The target was bacterial guanylate kinase.

Target sequence: MVVVLIGPGGVGKGTVARRLLQLDERMWLSRSWTTRSPRPGETGTEYFFVTREVFEDAISRNYFYEWAEFHGNLYGTPLPQPPQDHDVLLEIEVDGAQQVRERDPGAAIILLSAPTIALLEQRLRGRGDQEEHIVRRLDSTRREIERGRQLCDYEVVNDDIERASHEILSILEGLRQLRRIPS

Starting binder sequence: MSLRAEFVILLIEAARRYGDVDQEAIVAAYYDPEAMQEAADRISDPGLREEAERVLRRYRAQLERERRRQ

Predicted complex (target, then binder):
């Protein structure tokens, strides 16, 4: 089963994804590629950081399951090759999730949202960005949430990492049971 | 199509399927045939390792031809 986790910047999507991998041994993260530089403290467990040359060559080989440009950088997920008896976790943005929906109607798309927009704003302002940049990011965030709600099968509020992660696991266990039932 | 890109794709396959190679090794392999060889030596899957070494041999040959032209 392909599981897609989407959510706006600042929602804690990466932290929830890491917690899911710790809690569920049948989950396999399909790490995405990006052409952006690693941020300070970024360990490289979340992405494969590649040059634009390498990324564009991989596009020409049909290497990607989904790929998109976002804020001047390329992001893409290789065709999933999970270990036997594993479900695939994708941590991607809404444009990539739309591509997955079109290719795999059976994929489970989960929107991770914040308790309030104010919390996302607070997290964005804590990055030290200029006011004009923050306003643009908030507008993009509102549109991303709206698109995510139209696309997702489930919405989980990240009010607490542990609670949200266990809610997602409950959804996944329910889907695993349904897919084992002969139709 | 780039032989360097082809090699990097093979390293990423080894990393994502088997965990053989980390991000530091992948980055080192962009520009240094010795780092490419060290990374290829870490690949546990024999078929993938053989393919990576084949690509590296072709890349070394390309570099040697380019050096001779200069």
């Amino acid at each position: 089963m392909v599981v897609v986790l989407i959510g706006p910047g600042g929602v804690g999507k990466g932290t929830v994804a890491r917690r899911l991998l710790q809690l569920d041994e049948r989950m396999w993260l399909s790490r995405s590629w990006t052409t952006r530089s690693p941020r300070p403290g970024e360990t490289g467990t979340e992405y494969f950081f590649v040059t634009r040359e390498v990324f564009e060559d991989a596009i020409s080989r049909n290497y990607f399951y989904e790929w998109a440009e976002f804020h001047g950088n390329l992001y893409g997920t290789p065709l999933p090759q999970p270990p036997q008896d594993h479900d695939v976790l994708l941590e991607i943005e809404v444009d990539g999730a739309q591509q997955v929906r079109e290719r795999d109607p059976g994929a489970a798309i989960i929107l991770l949202s914040a308790p309030t927009i104010a919390l996302l704003e607070q997290r964005l302002r804590g990055r030290g960005d200029q006011e004009e940049h923050i306003v643009r990011r908030l507008d993009s965030t509102r549109r991303e949430i709206e698109r995510g709600r139209q696309l997702c099968d489930y919405e989980v509020v990240n009010d607490d990492i542990e609670r949200a992660s266990h809610e997602i696991l409950s959804i996944l266990e329910g889907l695993r049971q349904l897919r084992r039932i002969p139709s | 199509m780039s032989l360097r890109a082809e090699f990097v794709i093979l390293l990423i396959e080894a990393a994502r399927r088997y965990g053989d190679v980390d991000q530091e090794a992948i980055v080192a392999a962009y520009y240094d045939p010795e780092a490419m060889q060290e990374a290829a030596d870490r690949i546990s899957d024999p078929g993938l390792r053989e393919e990576a070494e084949r690509v590296l041999r072709r890349y070394r040959a390309q570099l040697e031809r380019e050096r001779r032209r200069q």

All structures and effects described here were computed, by comparing predicted complexes, and none was measured.

The first mutant, with R to L at binder position 16 and Y to N at position 30, was predicted to be damaging. R16 had lain against target F48 and P78 and hydrogen bonded to the L79 backbone, while Y30 had covered target V50, T51 and V54 and bonded to the F49 backbone. Leucine cannot make a side-chain hydrogen bond and asparagine covers less surface, which may explain why no reliable pose emerged.

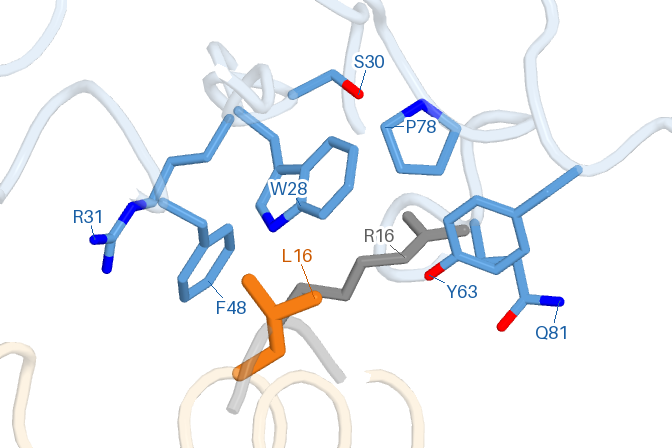
R to L at position 16 near target F48 and P78, with the old side chain gray, the new one orange and target residues blue. These views use one predicted model apiece and draw its polar contacts as dashes; the text counts only contacts that most of the models share.

Changing A to G at position 5 and Q to Y at position 23 was expected to hurt severely. A5, in the first helix, had packed against target V54 and D57; Q23, in the second, had touched target G44 and F49 and bonded to the F49 backbone. The binder's placement became uncertain, perhaps because glycine loosened the helix or tyrosine could not reproduce that bond.

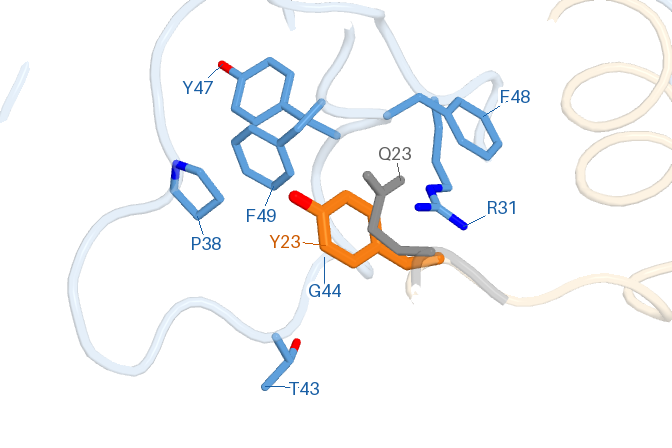
Q to Y at position 23, overlaid on the earlier pose beside target G44 and F49.

Heavy damage was predicted for R to W at position 4, V to Y at position 8 and A to Y at position 15. R4 had formed a salt bridge with target E53, and the small V8 and A15 had rested on target V54 and F48, respectively. The three aromatic rings removed a charge pair and probably crowded the interface, leaving no dependable binding geometry.

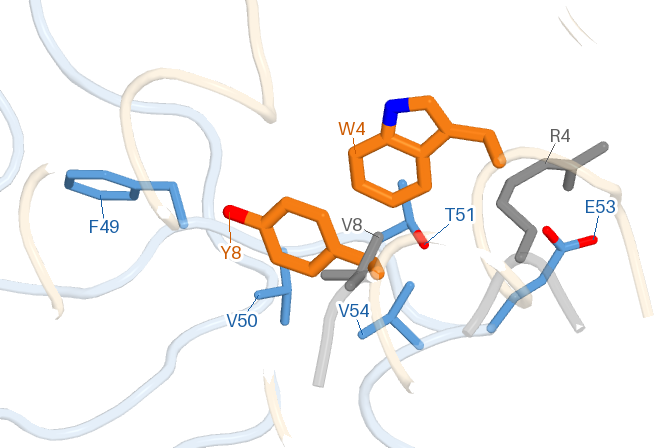
V to Y at position 8 and R to W at position 4, near target E53 and V54.

A mutant carrying R to H at position 4, E to D at position 13 and A to G at position 15 was predicted to be damaging. Its contacts could not be assigned reliably. Mostly neutral histidine would be a poor partner for target E53, aspartate might fall short of the hydrogen bond to target Y63, and glycine lacked the methyl group that had met target F48.

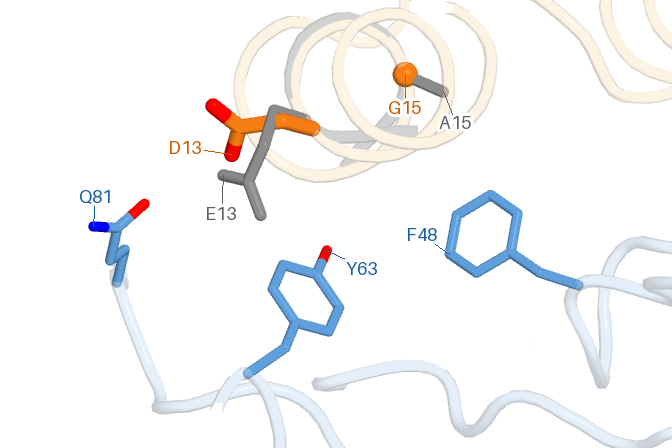
E to D at position 13 and A to G at position 15, superimposed on the earlier pose near target Y63 and F48.

Substituting M to A at position 1, A to R at position 15 and Q to E at position 23 was expected to hurt greatly. M1, in the terminal loop, had leaned on target R61. The mutant found no clear pose: plausibly alanine offered too little surface, arginine was too bulky beside target F48, or glutamate could not donate a hydrogen bond to the target F49 backbone.

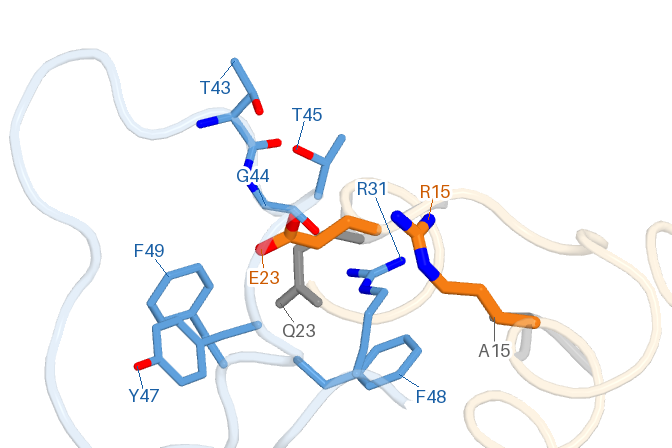
Q to E at position 23 and A to R at position 15, placed on the earlier pose by target F48 and F49.

Together, S to A at position 2, A to P at position 5 and Y to L at position 31 were predicted to be very damaging. S2 had bonded to target D57 through its backbone, which alanine retains, and Y31 had only grazed target T51. Proline may have distorted the first helix where it met target V54 and D57, but the complex was too uncertain to tell.

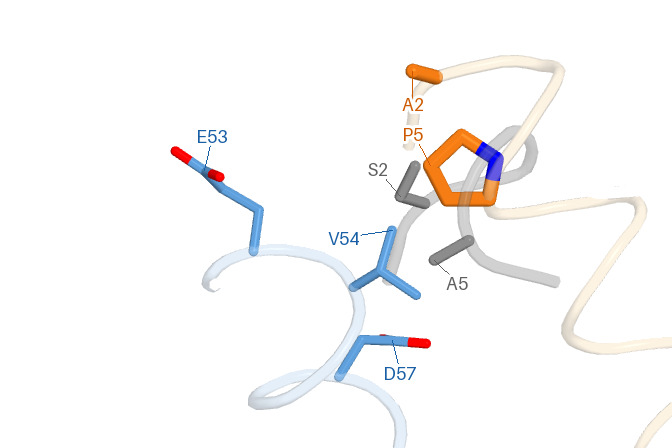
A to P at position 5 and S to A at position 2, with target E53, V54 and D57.

The pairing of R to V at position 17 with Y to L at position 31 was expected to hurt badly. The original residues had merely brushed target Q81 and T51, respectively, so their contacts did not explain the loss of a credible pose.

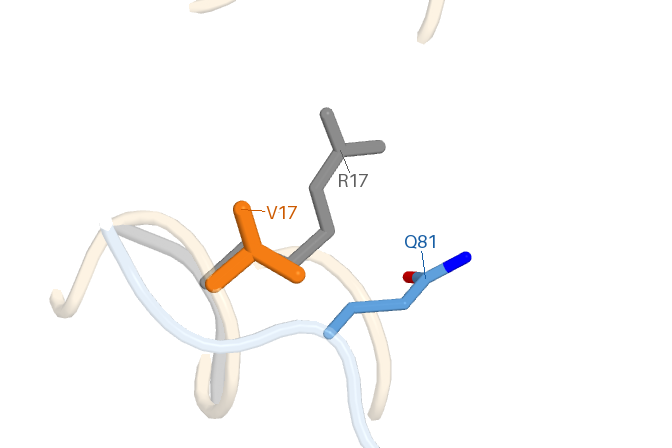
R to V at position 17, overlaid on the earlier pose near target Q81.

Damage was predicted for E to R at position 6 with R to L at position 16. E6 had lain against target R61, so arginine would bring like charges together, while leucine again gave up the bond to the target L79 backbone. Either could have left the binding mode unresolved.

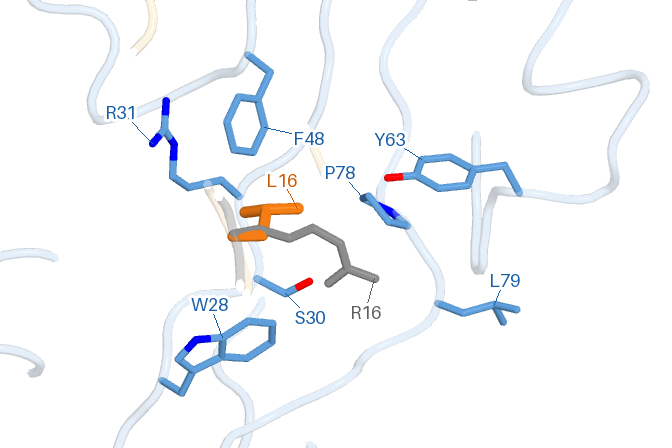
R to L at position 16, set on the earlier pose among target F48, P78 and L79.

With E to Y at position 6 and Q to I at position 23, the mutant was predicted to be severely damaging. No trustworthy arrangement was obtained. Tyrosine removed a negative charge beside target R61, and isoleucine had no polar group for the target F49 backbone.

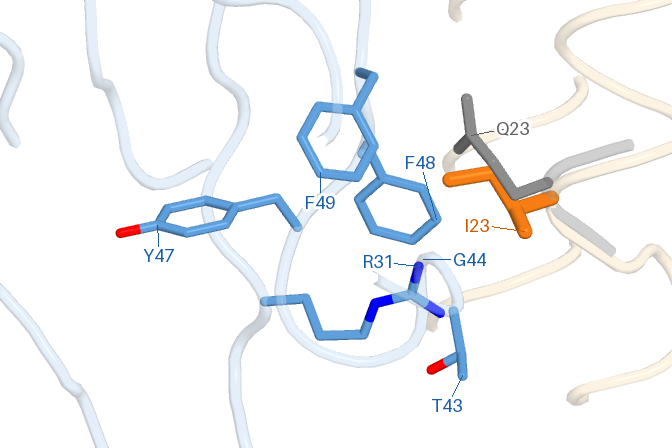
Q to I at position 23, superimposed on the earlier pose near target G44 and F49.

The mutant with M to F at position 1 and R to Q at position 16 was predicted to be advantageous and became the running best. F1 kept the contact with target R61 and added S60. Q16 stayed on target F48 but exchanged P78 and L79 for packing on W28 and a hydrogen bond to the L29 backbone. Binder S2 gained a bond to target E53, and binder E13 lost its bond to target Y63. A ring suits the flat face of arginine, and an amide suits exposed strand backbone, so either substitution may have contributed.

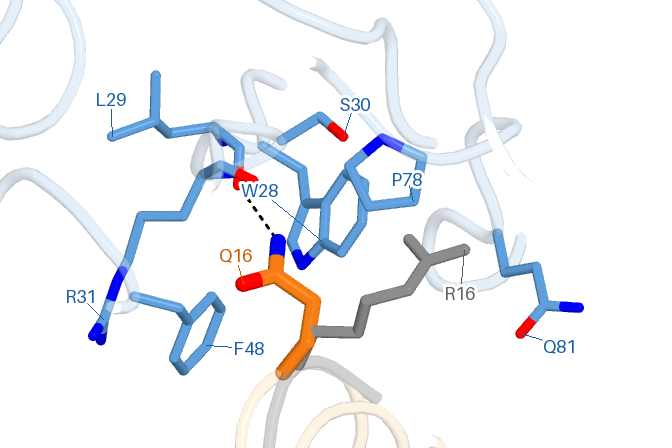
R to Q at position 16, with target W28, L29 and F48.

On this new background, I to M at position 9, R to L at position 17 and Q to M at position 23 were expected to hurt considerably. I9 had packed against target W33, A58 and Y63, whereas R17 had been peripheral. Flexible methionine may have fitted that patch less well, and at position 23 it could not donate a bond to target F49. The pose was poorly defined.

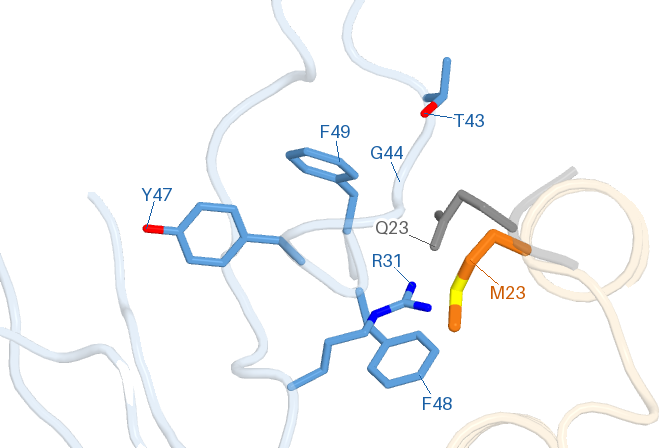
Q to M at position 23, laid over the earlier pose by target F48 and F49.

Replacing E with L at position 6 and I with F at position 12 was predicted to be highly damaging. L6 still touched target R61 but lost the salt bridge E6 made in the running best. F12 kept target W33 and F48 and reached P78, and binder E13 regained its bond to target Y63. However, binder S2, Q16 and Y30 lost contacts with target E53, F48 and V54, respectively, suggesting that the binder had shifted.

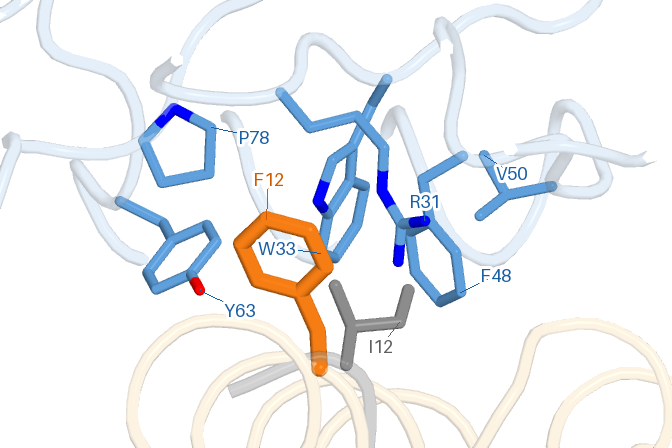
I to F at position 12 among target W33, F48 and P78.

Severe damage was expected from A to E at position 5, I to Y at position 12 and Q to R at position 16. The mutant could not be placed with confidence. Glutamate would sit beside the like-charged target D57, tyrosine might crowd target W33 and F48, and restoring arginine removed the amide that had bonded to target L29.

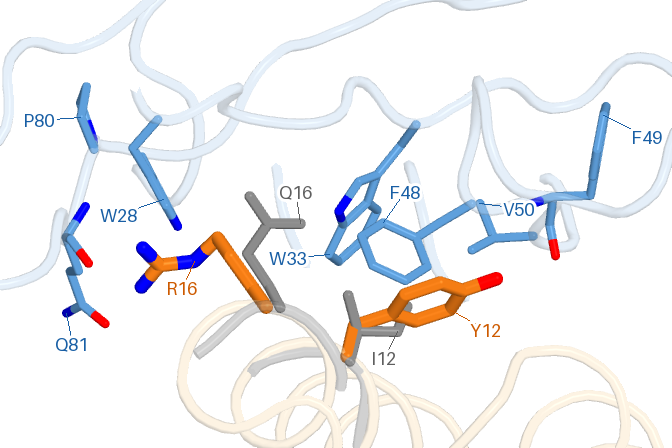
I to Y at position 12 and Q to R at position 16, overlaid on the earlier pose near target W28, W33 and F48.

Combining R to M at position 4, A to F at position 5 and Y to L at position 31 was expected to hurt. M4 traded the salt bridge with target E53 for packing on V54, and L31 made no lasting contact. F5 left target V54 and spread across W33, D57, A58, R61 and Y63, while binder F1 lost target S60 and binder E6 no longer packed on R61. The added hydrophobic contact apparently did not offset these losses.

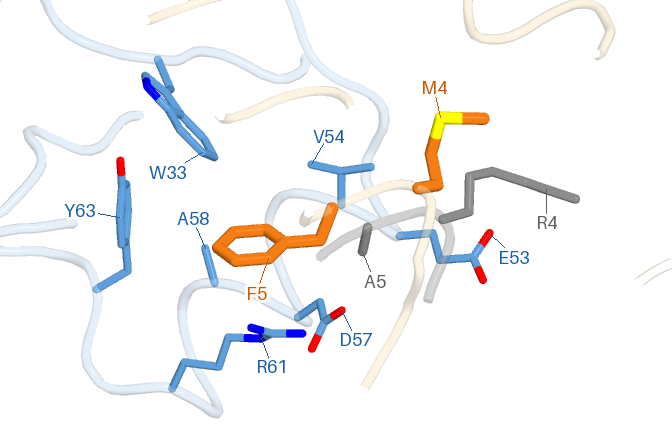
A to F at position 5 and R to M at position 4, near target E53, V54, D57 and Y63.

The substitutions V to D at position 27, D to R at position 41 and R to A at position 57 were predicted to be advantageous and were carried forward. None of the original residues, in the binder's second, third and fourth helices, had steadily touched the target, and afterwards only D27 skimmed target F49. The contacts did not account for the gain.

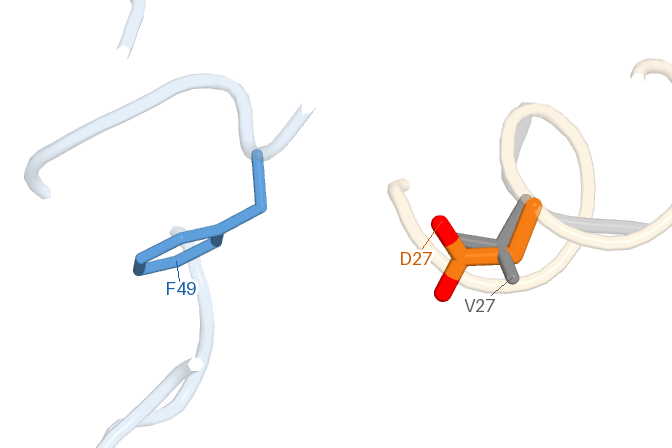
V to D at position 27 beside target F49.

The best design overall thus carried F1, Q16, D27, R41 and A57. It was predicted to be far better than the start, with a confidently modelled interface.

Final binder sequence: FSLRAEFVILLIEAAQRYGDVDQEAIDAAYYDPEAMQEAARRISDPGLREEAERVLARYRAQLERERRRQ

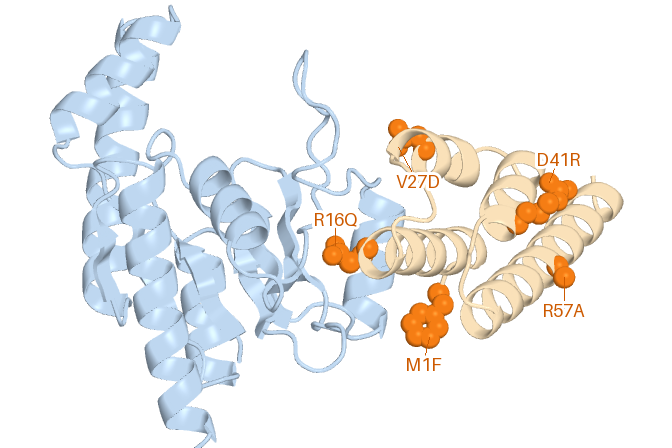
The final complex, with the target pale blue, the binder pale orange and side chains differing from the start as orange spheres.

Because substitutions always came in groups, preferences at single positions remained inferences. The predictions favored a compact hydrophobic face on the binder: A5 and V8 against target V54, I9 and I12 around target W33, and I12, A15 and I26 on target F48. Around it they favored complementary charges, with binder R4 facing target E53 and binder E6 facing target R61, and glutamines at positions 16 and 23 bonding to the target backbone at L29 and F49. Aromatic side chains suited the edges, with binder F1 on target S60 and R61, and binder Y30 covering target T51 and V54 while bonding to E53. The predictions disfavored mutants that enlarged positions 5, 8, 12 or 15, put glycine or proline in the first helix, removed either charge pair, placed leucine at position 16 or replaced Q23.